The target was methylated-DNA--[protein]-cysteine S-methyltransferase.

Target sequence: MKAQLLTMSTPDGPFTIIARDGVVLASGWTAVPGELTGQIHPGLLPGEYETVPRLGAVSEAVAEFYAGNPAPAMQVPVLQKSGPFRGHAWDMLRTVAPGHPVTYTEYAELSGNVKAVRAAASACAFNAAALFVPCHRVIRSDGSLGGFRWGLAIKESLLARERQQALLPSAPG

Starting nanobody, numbered sequentially along the chain: QVQLVETGGGLVQPGGSLRLSCTASGFDFSEYAMTWYRQAPGKQRELVAVINHNGRLTNYTDSVRGRFTISRDNTKNMVYLQMNSLKPEDTAVYYCNVGPSPSWGQGTQVTVSS

Predicted starting complex, target first:
């Protein structure tokens, strides 16, 4: 299986995407592809990679996010593999609106029930597709950030951008 | 064990409304979040809306936010999806689920066509 690899500059540093046929397998704020391939489930792991200068709608969605339009990123196809709870929890993350983060407890309640908090936190930690599966939108109940694989400075930056976008007037119909 | 029965689908013109219902049994309904999914022909099933166990928290996929409303009645073991401002791209079979249960109902067909 051959995948495409792109590293692009962002205000939060280099961002690398691994995708196959327009479907994101992994992404994160790193210039080192090895930091992403380790997050991909063995059953999805590409056998070959091709470095490309663009990824069509996928790289455009990242550029749109940083231009103040977070919606296209949620339309990008993503493929991750794990157990049924974690897969369901990842799907749930894509319903969390920018500017309206949820707590780990709220995320657990949406993903199943309140008893799932540790499993929900684990889903955030093992998310291979940062930005496209917006685990940065889950925070602690006291308002502190919790964890983020790519560093809390980047998590804070993403949340601040999304908060600023939520304050702007709605686009005209 | 887990049984889910969806009703309320139909044929509707663009801009119209439908209300879907789901009757759930075989589990402690009031302890779990409920979801609506939909599946268009040739596509994977996608999550549409979610509601937590007591109804205080809801979330939606971006394509339906502002148009669809999920609700539940724990006294009747029912979950609902109010669908307003329907568009042709909303055409699909709609399923409720108690995620991540492997049990699915037959779903209810929604067709939005002029």
């Amino acid at each position: 299986m051959k995948a495409q690899l792109l590293t692009m500059s962002t205000p939060d540093g280099p961002f690398t995407i691994i995708a196959r046929d327009g479907v994101v397998l992994a992404s994160g704020w790193t210039a080192v592809p090895g930091e992403l391939t380790g997050q991909i489930h063995p059953g999805l792991l590409p056998g070959e990679y091709e470095t490309v200068p663009r990824l069509g709608a996928v790289s455009e969605a990242v550029a749109e996010f940083y231009a103040g339009n977070p919606a296209p990123a949620m339309q990008v196809p993503v493929l991750q593999k794990s157990g049924p709870f974690r897969g369901h929890a990842w799907d749930m993350l894509r319903t969390v609106a920018p500017g309206h983060p949820v707590t780990y407890t709220e995320y657990a309640e949406l993903s199943g029930n309140v008893k799932a908090v540790r499993a929900a936190a684990s889903a955030c930690a093992f998310n291979a597709a940062a930005l496209f599966v917006p685990c940065h939108r889950v925070i602690r109940s006291d308002g502190s950030l919790g964890g983020f694989r790519w560093g809390l400075a980047i998590k804070e930056s993403l949340l601040a951008r999304e908060r600023q976008q939520a304050l702007l007037p709605s686009a005209p119909g | 064990q887990v049984q889910l029965v969806e009703t309320g689908g139909g044929l509707v013109q663009p801009g119209g409304s439908l209300r879907l219902s789901c009757t759930a049994s075989g589990f402690d309904f009031s302890e779990y979040a409920m979801t609506w999914y939909r599946q268009a022909p040739g596509k994977q099933r996608e999550l549409v809306a979610v509601i937590n166990h007591n109804g205080r928290l809801t979330n939606y996929t971006d394509s339906v936010r502002g148009r669809f409303t999920i609700s539940r009645d724990n006294t009747k073991n029912m979950v609902y999806l109010q669908m307003n401002s329907l568009k042709p791209e909303d055409t699909a079979v709609y399923y409720c689920n108690v995620g991540p249960s492997p049990s699915w109902g037959q779903g209810t067909q929604v067709t939005v066509s002029s």

All structures, and all effects of replacements on binding, were computed rather than measured.

## Round 1: Y32N+G99S

The binder's Y32, in CDR1, only grazed the target's G112 and N113, while G99, in CDR3, brushed target residues H88, S111 and G112. Y32N+G99S came out ahead in the prediction and became the incumbent. N32 formed a hydrogen bond to the target's N113, and S99 rested against target H88 while bonding to the S111 backbone. Either new polar contact could have explained the gain.

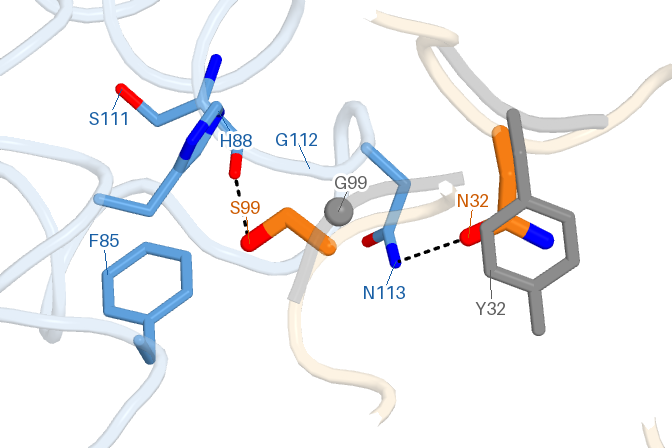
G99S and Y32N, with old side chains gray, new ones orange, and target residues including H88, S111 and N113 blue. Throughout, dashed lines are the polar contacts of just the one model drawn; the text goes by what most predictions agree on, which may be fewer bonds.

## Round 2: L57M+S99L

L57, in CDR2, lay against the target's E106, E109 and L110, and S99 engaged target H88 and S111. L57M+S99L was predicted to diminish binding sharply. No reliable pose emerged, although leucine necessarily lacked serine's hydrogen-bonding hydroxyl.

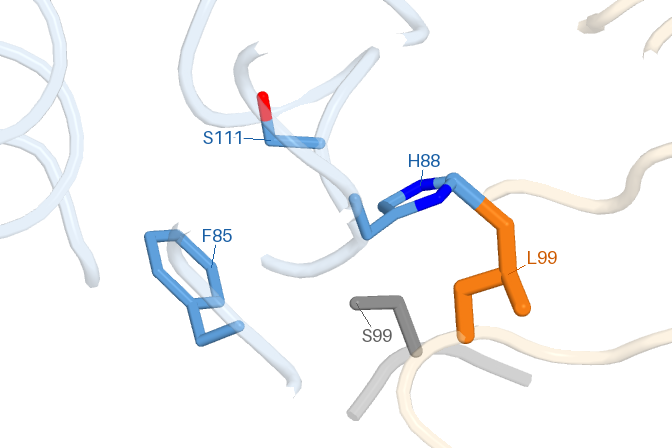
S99L beside the target's F85, H88 and S111.

## Round 3: T35D+S99T

Both T35, in CDR1, and S99 leaned on the target's H88. T35D+S99T underperformed in silico. Each new side chain hydrogen-bonded to that histidine, but the binder's N32 and Y37 lost their bonds to target N113 and D91, respectively, apparently a poor exchange.

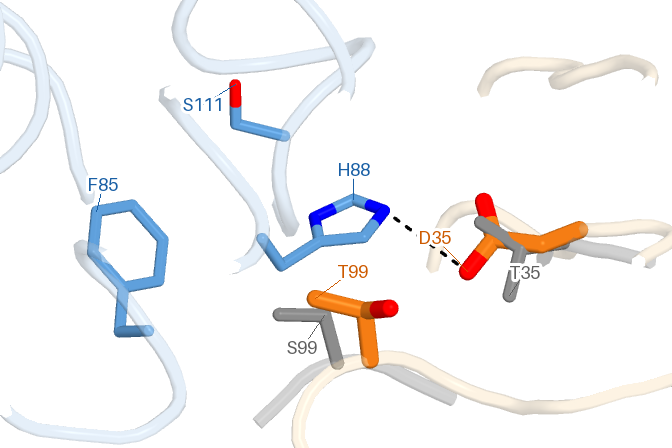
S99T and T35D with the target's F85, H88 and S111.

## Round 4: T58L+N59W

In CDR2, T58 scarcely reached the target's L110, whereas N59 hydrogen-bonded to target T95. T58L+N59W fell far behind in the prediction. The complex could not be modelled confidently; tryptophan may have been too bulky for the site.

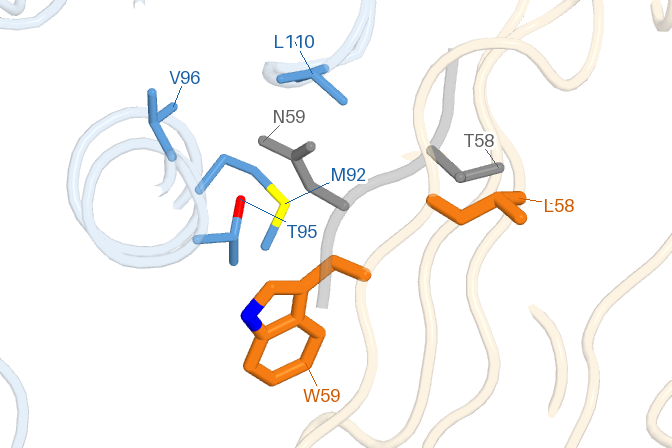
N59W and T58L near the target's M92, T95 and L110.

## Round 5: E31Q+S99R

E31, in CDR1, skimmed the target's G112 and N113, and S99 bonded to the backbone of target S111. E31Q+S99R was expected to reduce affinity greatly. R99 still met target H88 but lacked the backbone bond, and the binder's P100 left target F85, suggesting that arginine crowded CDR3.

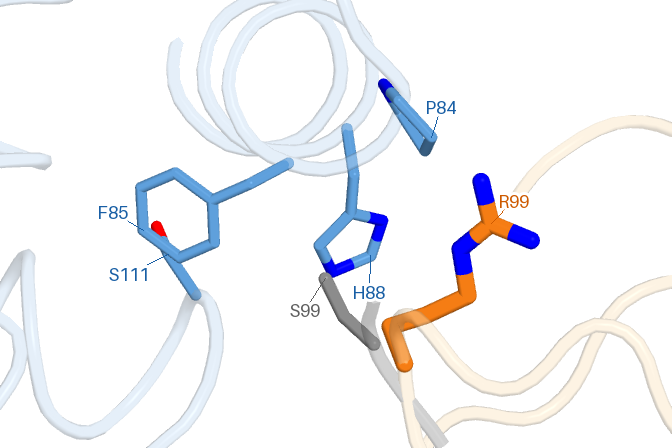
S99R with the target's P84, F85, H88 and S111.

## Round 6: N32Q+I51R

N32 held its hydrogen bond to the target's N113, while I51, in CDR2, had marginal contact with target L110. N32Q+I51R underperformed badly in silico and gave no dependable pose. Glutamine may have overshot its partner, or arginine may have disturbed the nanobody's own packing.

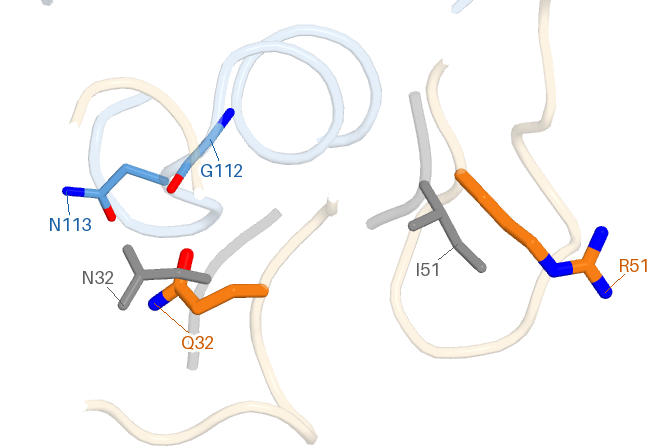
N32Q and I51R with the target's G112 and N113.

## Round 7: S101D+P102I

Neither S101 nor P102, both in CDR3, had a lasting contact with the target. S101D+P102I was predicted to boost binding and joined the incumbent. I102 settled against the target's helical residues P84 and H88, while D101 found no steady partner. Added hydrophobic packing seemed the likelier cause, though neither replacement was tested alone.

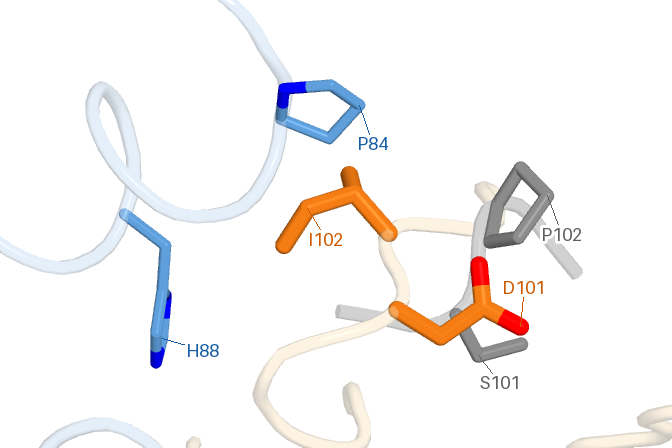
P102I and S101D with the target's P84 and H88.

## Round 8: E31Y+V50I

E31 sat at the fringe by the target's G112 and N113, while V50, in CDR2, nestled against target M92 and L110. The prediction put E31Y+V50I far behind the new incumbent, without a trustworthy pose. The hydrophobic site may have had no room for isoleucine, but tyrosine could equally have been responsible.

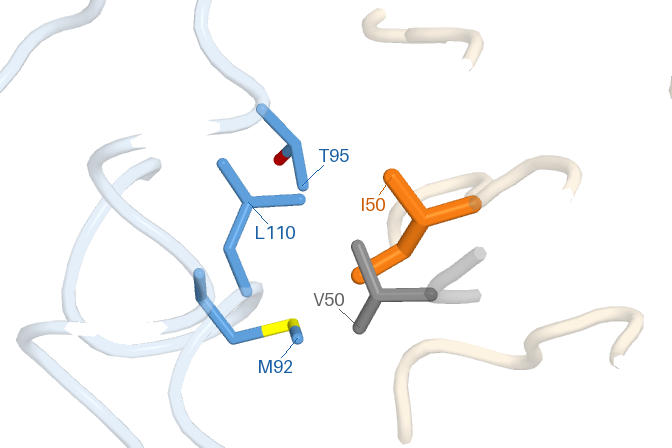
V50I beside the target's M92, T95 and L110.

## Round 9: L57K+S99F

L57 covered the target's E106, E109 and L110, and S99 now hydrogen-bonded to both target H88 and the S111 backbone. A steep reduction in affinity was expected for L57K+S99F. The binder could not be placed reliably, as with the earlier pair at these positions, perhaps because of bulk at 99.

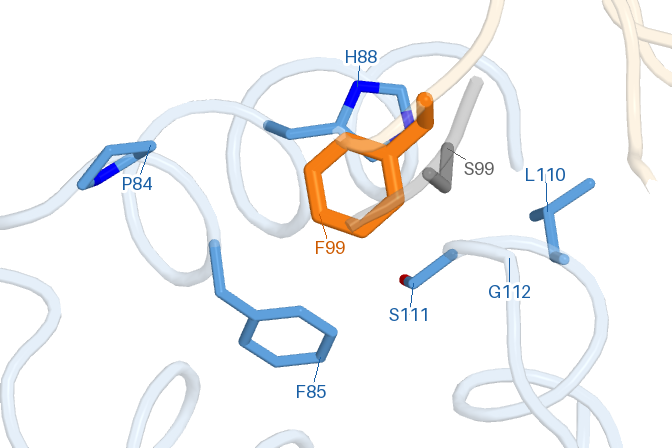
S99F among target residues including F85, H88 and S111.

## Round 10: L57R+T58S

L57 lay along the target helix bearing E106, E109 and L110, which the binder's T58 hardly reached. L57R+T58S was predicted to diminish binding severely. R57 nevertheless kept contact with target L110 and formed a salt bridge with E106, while S58 made no steady contact. Losing the packing on target E109 did not readily explain so large a drop.

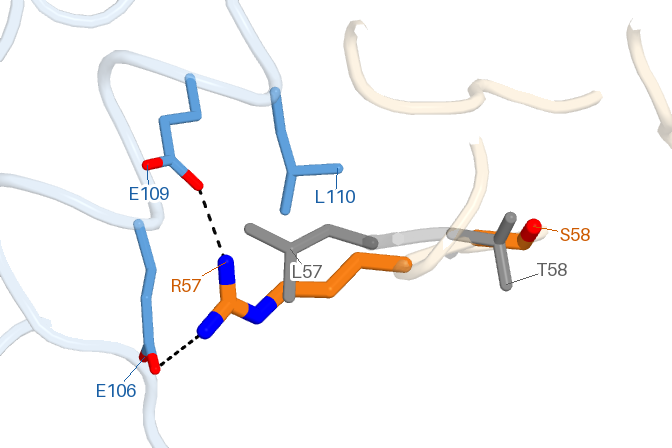
L57R and T58S with the target's E106, E109 and L110.

## Round 11: S99G

S99G restored the original glycine, removing the serine that bonded to the target's H88 and S111. It came out about level in the prediction, and the incumbent kept serine. Glycine made only glancing contacts, so serine's bonds appeared dispensable, pointing indirectly to Y32N as the source of the first gain.

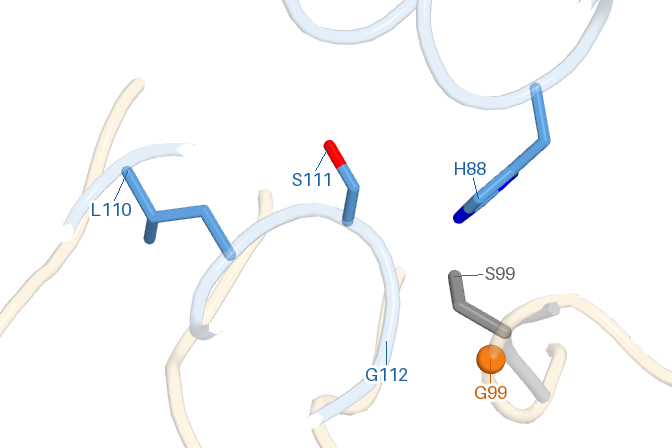
S99G near the target's H88, S111 and G112.

## Round 12: E31Q+N59E

E31 lightly touched the target's G112 and N113, and N59 bonded to target T95. In silico, E31Q+N59E underperformed by a wide margin. Q31 stayed peripheral, E59 touched T95 without the bond, and the binder's L47 and L57 lost their packing on target M92 and E109, respectively. A charge at 59 may have unsettled this patch, although E31Q had also featured in an earlier large setback.

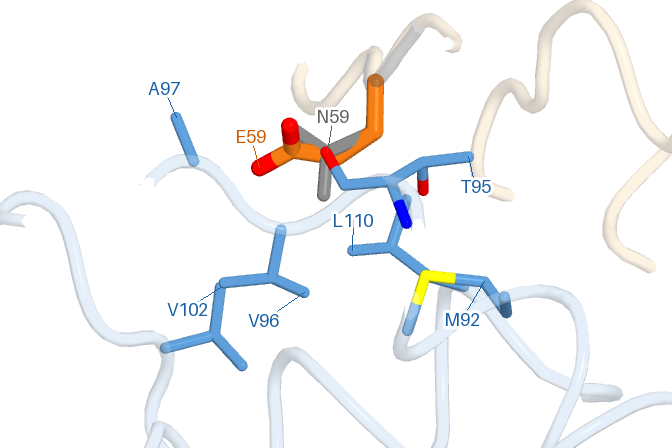
N59E with target residues including M92, T95 and L110.

## Round 13: T58F

T58F enlarged a side chain that only brushed the target's L110. Predicted binding was essentially unchanged, and the incumbent stood. F58 remained just as marginal, probably facing away from the interface. The binder's N59 lost its hydrogen bond to target T95, suggesting that this bond alone mattered little.

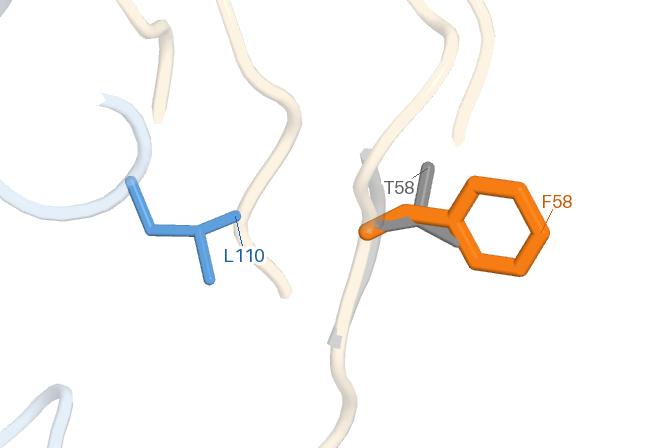
T58F and the target's L110.

## Round 14: E31L+P100Y

E31 grazed the target's G112 and N113, and P100, in CDR3, grazed target P84 and G112. E31L+P100Y was expected to reduce affinity markedly. Both new residues made only faint contacts, which left the result unexplained; proline may have been shaping the loop.

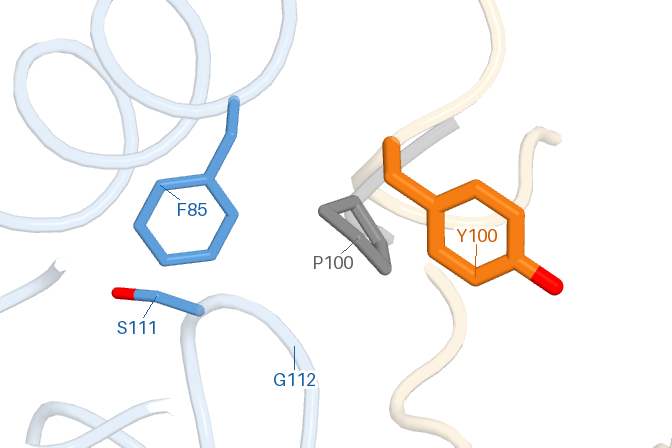
P100Y with the target's F85, S111 and G112.

## Round 15: N52Q+S99N

N52, in CDR2, packed against and bonded to the target's E109, while S99 engaged target H88 and S111. N52Q+S99N came out far behind in the prediction. Q52 kept only the bond, and N99 lost serine's contacts. The binder's A33 and H53 gained contacts with target E109, but A33 lost its packing and backbone hydrogen bond with target G112. The longer side chains probably shifted the binder off that target loop.

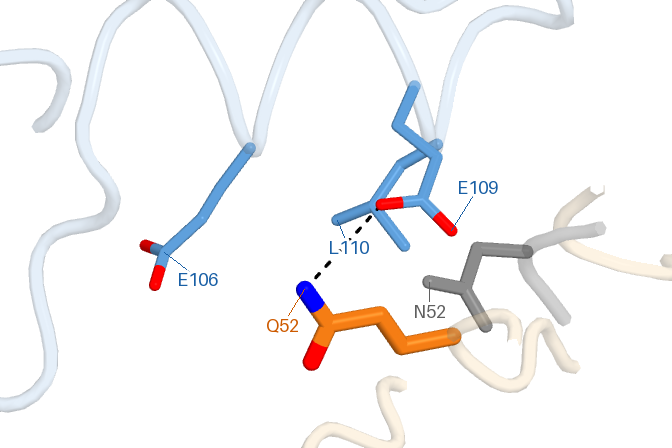
N52Q beside the target's E106, E109 and L110.

## Round 16: T35S

T35S removed a methyl group from a residue pressed against the target's H88. It outperformed the incumbent in silico and was carried forward. S35 scarcely met the histidine and L57 left target E109, but L47 gained packing on target T95, and P100 on target G112 and N113. The smaller side chain plausibly let the surrounding surfaces seat more closely.

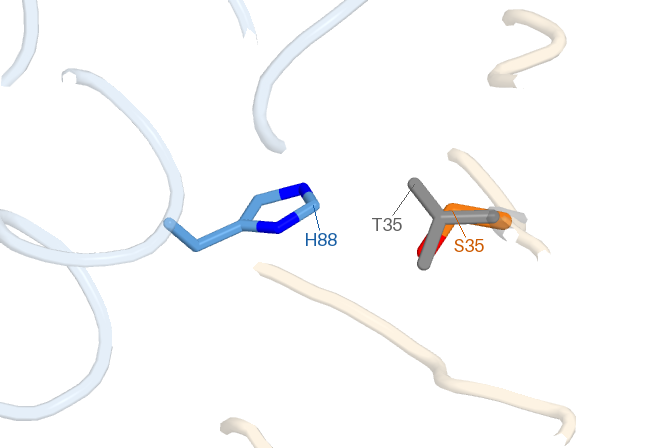
T35S beside the target's H88.

## Round 17: E31D+P100N

P100 now rested on the target's F85, G112 and N113, while E31 merely skirted the latter two. E31D+P100N was predicted to diminish binding. D31 stayed peripheral and N100 retained only the F85 contact; the binder's N32 lost its bond to target N113, and I102 left target F85 and H88. A loop loosened by the loss of proline was again a possible cause.

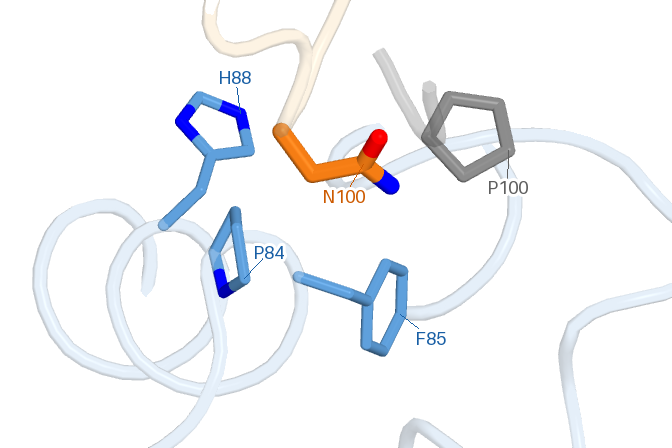
P100N with the target's P84, F85 and H88, the old binder overlaid on the new pose.

## What the predictions favored

The best design carried Y32N+T35S+G99S+S101D+P102I and came out far ahead of the start in the prediction, with a confidently modelled interface.

Final sequence: QVQLVETGGGLVQPGGSLRLSCTASGFDFSENAMSWYRQAPGKQRELVAVINHNGRLTNYTDSVRGRFTISRDNTKNMVYLQMNSLKPEDTAVYYCNVSPDISWGQGTQVTVSS

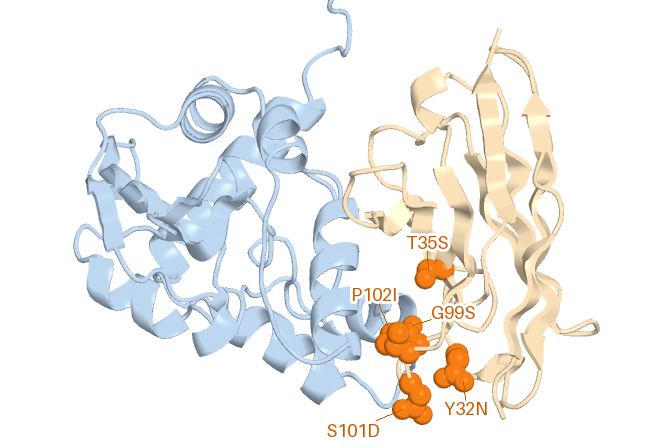
The final complex, with the target pale blue, the binder pale orange and side chains differing from the start as orange spheres.

The predictions favored hydrophobic cover for the target's helices: binder L47, V50 and L57 over target M92 and L110, and binder I102 over target P84, F85 and H88, with P100 alongside. Polar contacts surrounded this cover. The binder's N32 and the backbone of A33 held the target loop at N113 and G112, framework Y37 bonded to target H88 and D91, N52 to target E109, and N59 and R65 to target T95.

Near the target's H88, small side chains were preferred: serine at binder position 35, and serine or glycine at 99. The predictions argued against larger residues at 99 and against replacing the binder's L57, N59, P100 or even the peripheral E31, though all these warnings came from paired replacements. An added hydrogen bond or salt bridge did not ensure better predicted binding; preserving the fit of the whole surface appeared to matter more.